The target was a bacterial YjzC family protein.

Target sequence: MTTATTVGARRKTGETCPVSGRWRFDGYLDGSSSPPPRPEEKEIPLSKGETFPPIRSSGKACWWKLVQRI

Starting nanobody, numbered sequentially along its chain: QVQLQESGGGLVQPGGSLRLSCAASGFTVRDSLMSWVRQAPGEGREWVSFIAPRGGNAYYADSVKGRFTIARDNVKNTLYLLMDSLKSDDTAVYYCAKDDESAPYPSFAYWGQGTQVTVSS

All structures and changes in binding described here were predicted by computation, and none was measured.

## Trial 1: Position 104

The swap Pro104→Gln in the binder's CDR3 was predicted to boost binding, and the variant became the current lead. Both side chains only grazed the target, near Glu40 and Arg56. The neighbouring binder residue Tyr105, however, exchanged its contact with target Pro45 for Leu46, Pro53 and a hydrogen bond to Glu50. Removing proline's backbone constraint may have let the loop settle differently.

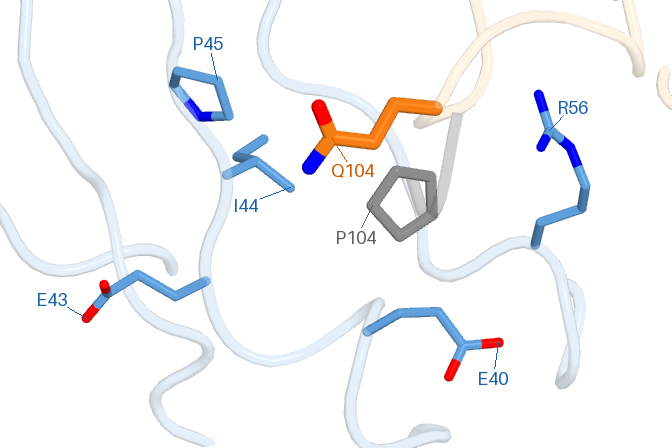
Pro104→Gln near target Glu40, Ile44, Pro45 and Arg56, with the old side chain gray, the new one orange and target residues blue. Only one of the repeated predictions is pictured each time, with dashes for its possible hydrogen bonds; the text follows the consensus of the predictions, so the two can differ.

## Trial 2: Positions 33, 59 and 103

Leu33→Phe/Tyr59→Lys/Ala103→Arg gave a better predicted binder and was carried forward. Phe33 in CDR1 lay against target Arg56, whereas leucine had only brushed Pro54. In CDR2, residue 59 moved from target Lys60 and Ala61 to Gly59, while residue 103 in CDR3 kept its backbone hydrogen bond to Arg56. The binder shifted, and its framework Arg45 gained hydrogen bonds to target Thr51 and the Gly49 backbone. This trial alone could not apportion the credit.

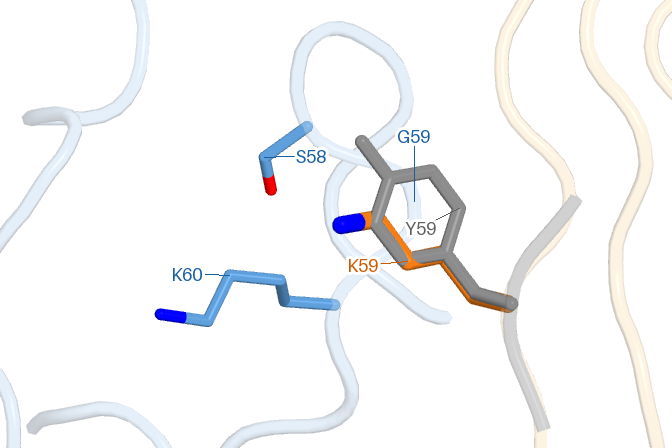
Tyr59→Lys beside target Ser58, Gly59 and Lys60, with the old binder laid onto the new pose.

## Trial 3: Positions 57 and 58

With Asn57→Ser/Ala58→Thr in CDR2, the design ranked higher and became the current lead. Ser57 lightly touched target Ser58, where asparagine had made no lasting contact, and binder residue 58 had no steady partner before or after. These contacts did not explain the gain.

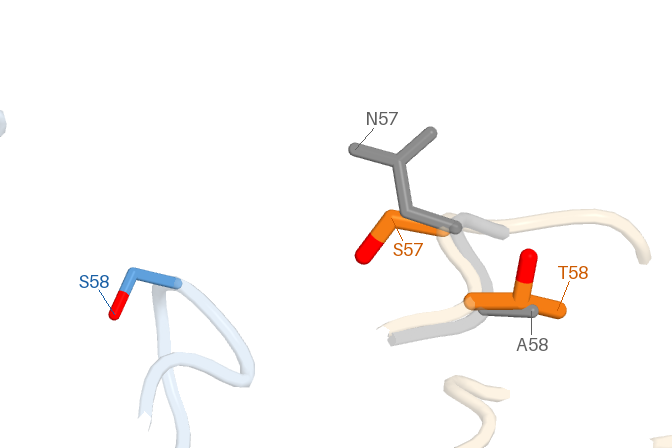
Asn57→Ser/Ala58→Thr near target Ser58.

## Trial 4: Position 103

Arg103→Tyr was predicted to diminish binding greatly and was dropped. The backbone hydrogen bond to target Arg56 survived, so the contacts offered no explanation. One possibility was that arginine's positive charge had favored the acidic target residues near CDR3 from a distance.

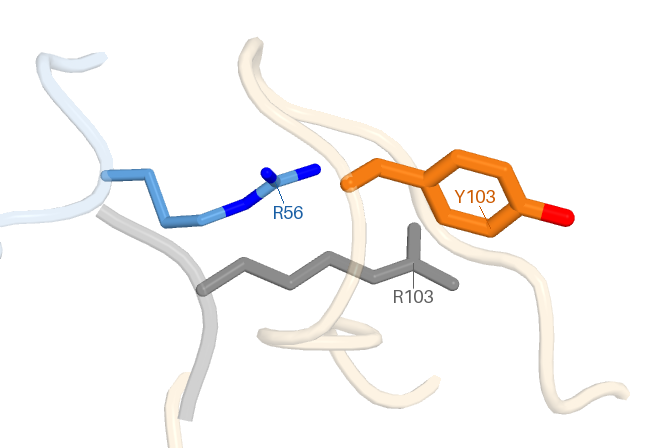
Arg103→Tyr beside target Arg56, with the old binder laid onto the new pose.

## Trial 5: Positions 54, 59 and 104

Arg54→Gly/Lys59→Tyr/Gln104→Pro ranked far below the current lead. Binder residue 54 had no steady contact in either form, and residue 104 stayed against target Glu40. Tyr59 met target Lys60 and Ala61 instead of Gly59 and Lys60. In the altered pose, binder Trp47 left Ala61 and binder Asp100 lost its backbone hydrogen bond to Arg56. This rearrangement may have been costly, though no swap was isolated here.

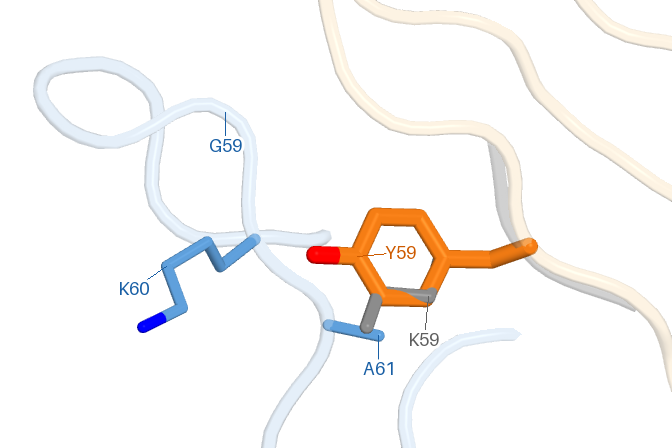
Lys59→Tyr near target Gly59, Lys60 and Ala61, with the old binder superposed on the new pose.

## Trial 6: Positions 101 and 105

By the model, Glu101→Thr/Tyr105→Leu was far less likely to bind, and it was not kept. The variant could not be placed reliably on the target. In the current lead, Glu101 only skimmed target Arg56, while Tyr105 rested on target Ile44 and Pro45 and made a backbone hydrogen bond to Arg56. Removing a broad ring from that nonpolar patch seemed the likelier cause, but the swaps were not separated.

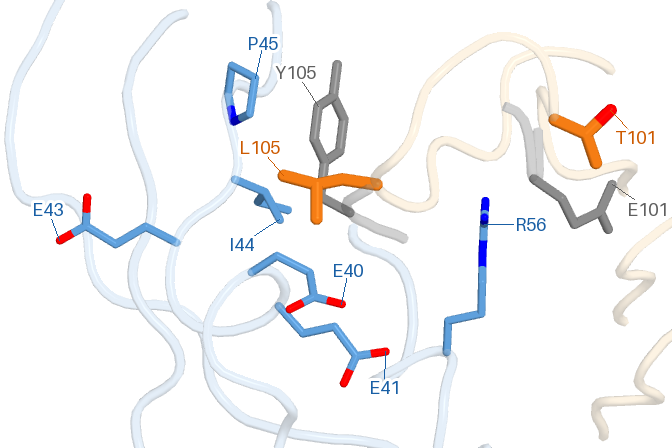
Glu101→Thr/Tyr105→Leu with target Glu40, Glu41, Ile44, Pro45 and Arg56.

## Trial 7: Positions 59, 104 and 106

Lys59→Tyr/Gln104→Pro/Pro106→Val produced a much poorer predicted binder, leaving the current lead in place. No dependable arrangement emerged, so the new contacts were unknown. Pro106 had nestled among target Glu41, Ile44, Pro53, Arg56 and Trp64. Branched valine may have fitted there less well, but the other swaps also undid earlier changes.

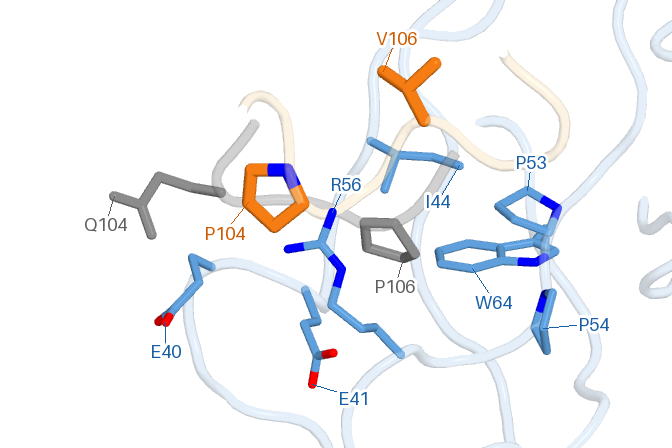
Gln104→Pro/Pro106→Val, laid onto the earlier pose, among target Glu40, Glu41, Ile44, Pro53, Arg56 and Trp64.

## Trial 8: Positions 57 and 59

The Ser57→Asn/Lys59→Tyr variant was expected to be a far weaker binder and was set aside. Asn57 gained a hydrogen bond to the backbone of target Ser58, and Tyr59 reached target Thr13, Leu29 and Ala61. The binder moved, however: its Arg45 lost the hydrogen bond to Thr51, and its Trp47 left Thr13 and Ala61 for Thr51. The new local contacts apparently did not repay the disturbance to the framework.

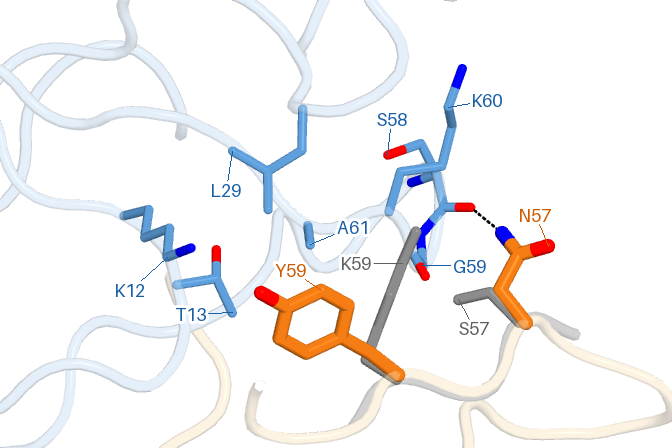
Ser57→Asn/Lys59→Tyr near target Thr13, Leu29, Ser58 and Ala61, with the old binder laid onto the new pose.

## Trial 9: Position 108

Phe108→Tyr in CDR3 ranked lower and was discarded. The ring still lay on target Thr51, Pro53 and Pro54 but no longer reached Phe52. Binder Lys59 and Pro106 also lost touch with target Lys60 and Arg56, respectively. The added hydroxyl found no hydrogen-bond partner on the target and may have been ill suited to this largely nonpolar surface.

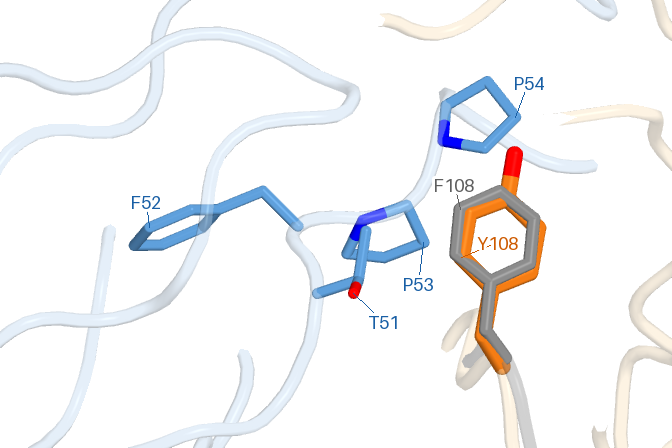
Phe108→Tyr with target Thr51, Phe52, Pro53 and Pro54.

## Trial 10: Position 59

On its own, Lys59→Tyr was predicted to diminish binding sharply, so lysine stayed. Tyrosine took up target Ala61 in place of Gly59 and Lys60, the pose changed, and binder Arg45 lost its hydrogen bond to Thr51. As in trials 5 and 8, binder Trp47 lost Ala61, which suggested that the two aromatic side chains competed for that spot. This swap could account for much of the loss in trials 5, 7 and 8.

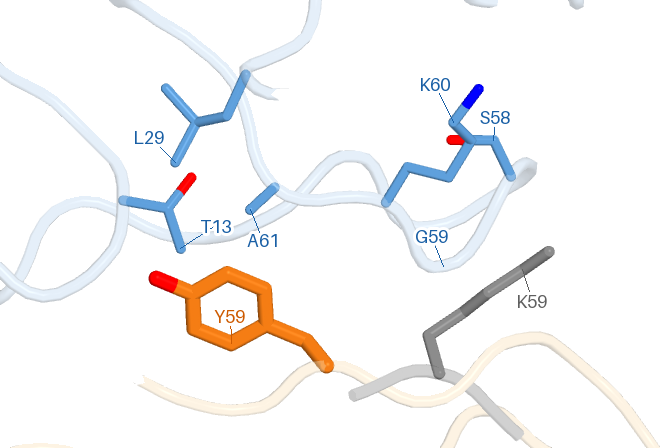
Lys59→Tyr near target Thr13, Gly59, Lys60 and Ala61.

## Trial 11: Position 99

Asp99→Trp in CDR3 made the design far less likely to bind, by the model, and was not adopted. Aspartate had formed a salt bridge with target Arg56, and the variant had no trustworthy placement. Tryptophan both removed the complementary charge and added bulk, either of which could have disrupted recognition of the arginine.

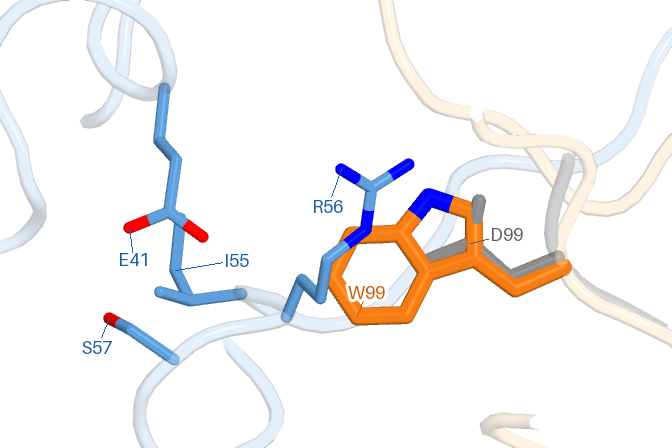
Asp99→Trp, laid onto the earlier pose, near target Glu41, Ile55, Arg56 and Ser57.

## Trial 12: Positions 59 and 106

Lys59→Leu/Pro106→Trp ranked far lower, and the current lead stood. The modelled complex was too uncertain to read. Leucine removed the charge beside target Gly59 and Lys60, while tryptophan put a large ring system where compact proline had fitted. Either swap could have been responsible.

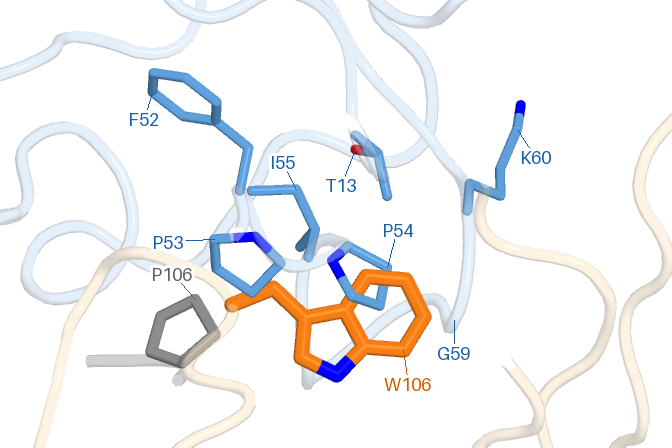
Pro106→Trp, laid onto the earlier pose, with target Phe52, Pro53, Pro54 and Ile55.

## Trial 13: Position 107

Ser107→Arg in CDR3 was expected to give a stronger binder, and this variant became the current lead. Serine had made only glancing contact with target Pro53, whereas arginine formed a salt bridge with target Glu50. The charge pair apparently outweighed the contacts that binder Pro106 lost with Ile44 and Arg56, and binder Phe108 with Phe52.

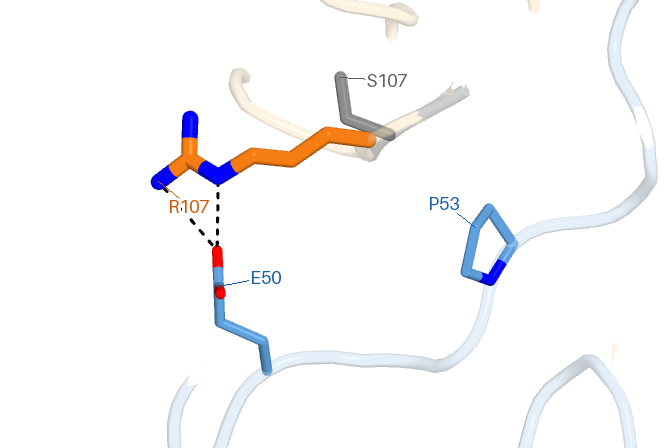
Ser107→Arg beside target Glu50 and Pro53.

## Trial 14: Position 106

Pro106→Tyr yielded a far poorer predicted binder and was dropped. Proline had touched target Glu41 and Pro53, while tyrosine covered Pro53, Pro54 and Arg56, and nearby binder residues gained contacts too. The contacts therefore did not explain the loss. Proline's value may have lain in its small size and its hold on the loop's shape.

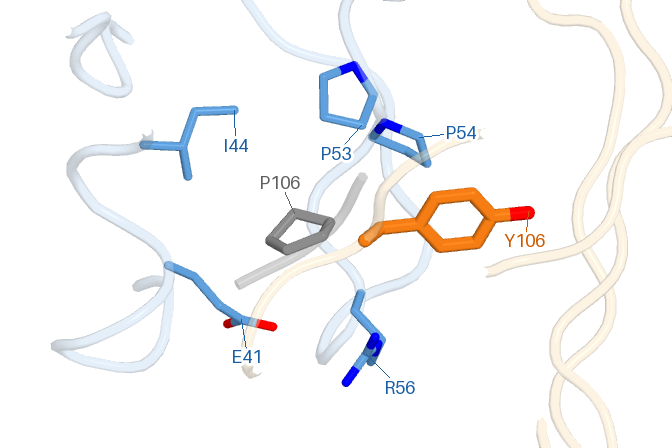
Pro106→Tyr among target Glu41, Ile44, Pro53, Pro54 and Arg56.

## Trial 15: Positions 50, 104 and 106

Phe50→Tyr/Gln104→His/Pro106→Met was predicted to diminish binding greatly and was not retained. In CDR2, residue 50 kept target Gly59 but lost Pro54. His104 stayed on target Glu40, and Met106 traded Glu41 for Pro54 and Arg56. Binder Arg45 also lost its hydrogen bond to the Gly49 backbone. The result fitted a need for proline at 106, though the other swaps may have contributed.

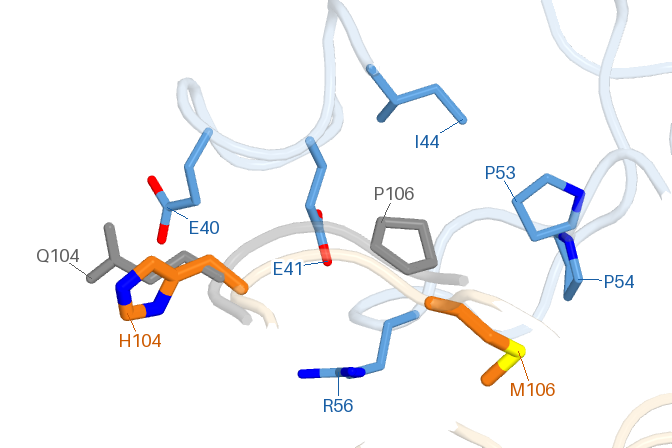
Gln104→His/Pro106→Met near target Glu40, Glu41, Pro53, Pro54 and Arg56.

## Trial 16: Position 33

Phe33→Asp ranked below the current lead, so phenylalanine stayed. Both residues lay against target Arg56, but aspartate formed no salt bridge with it. With binder Asp99 already supplying a countercharge, an aromatic face may have suited the arginine better than another acid.

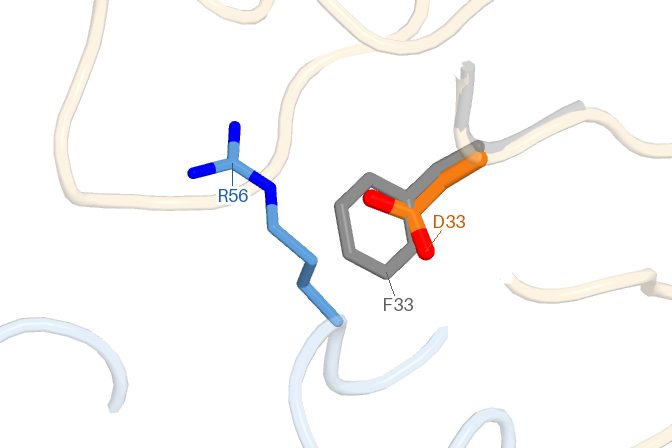
Phe33→Asp beside target Arg56.

## What the predictions favored

The best design overall came from trial 13 and ranked far above the start. It carried Leu33→Phe/Asn57→Ser/Ala58→Thr/Tyr59→Lys/Ala103→Arg/Pro104→Gln/Ser107→Arg, and its interface was modelled with confidence.

Final sequence: QVQLQESGGGLVQPGGSLRLSCAASGFTVRDSFMSWVRQAPGEGREWVSFIAPRGGSTKYADSVKGRFTIARDNVKNTLYLLMDSLKSDDTAVYYCAKDDESRQYPRFAYWGQGTQVTVSS

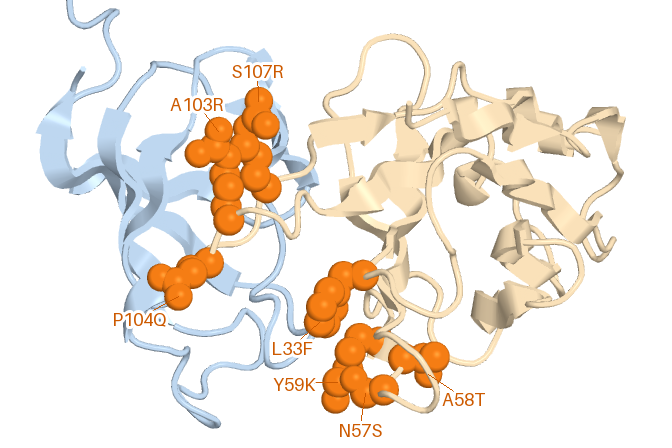
The final complex, with the target pale blue, the binder pale orange and side chains that differ from the start as orange spheres.

The predictions favored a binder that surrounded target Arg56, with an acid at 99, an aromatic ring at 33 and backbone hydrogen bonds from 100, 103 and 105. They preferred arginine at 107 to pair with target Glu50, lysine at 59 beside target Gly59, and arginine over tyrosine at 103.

Rings covered the nonpolar surface: binder Tyr105 lay on Ile44 and Pro45, while binder Phe50, Pro106 and Phe108 shared the Pro53–Pro54 ridge. The framework also took part, with Arg45 and Trp111 at target Thr51 and Trp47 at target Thr13 and Ala61.

The changes to avoid, by the model, were tyrosine at 59, replacement of Pro106, a bulky neutral residue at 99, an acid at 33 and a hydroxyl on the ring at 108. Extra local contacts were no assurance of better predicted binding, especially when they came at the expense of the framework's contacts.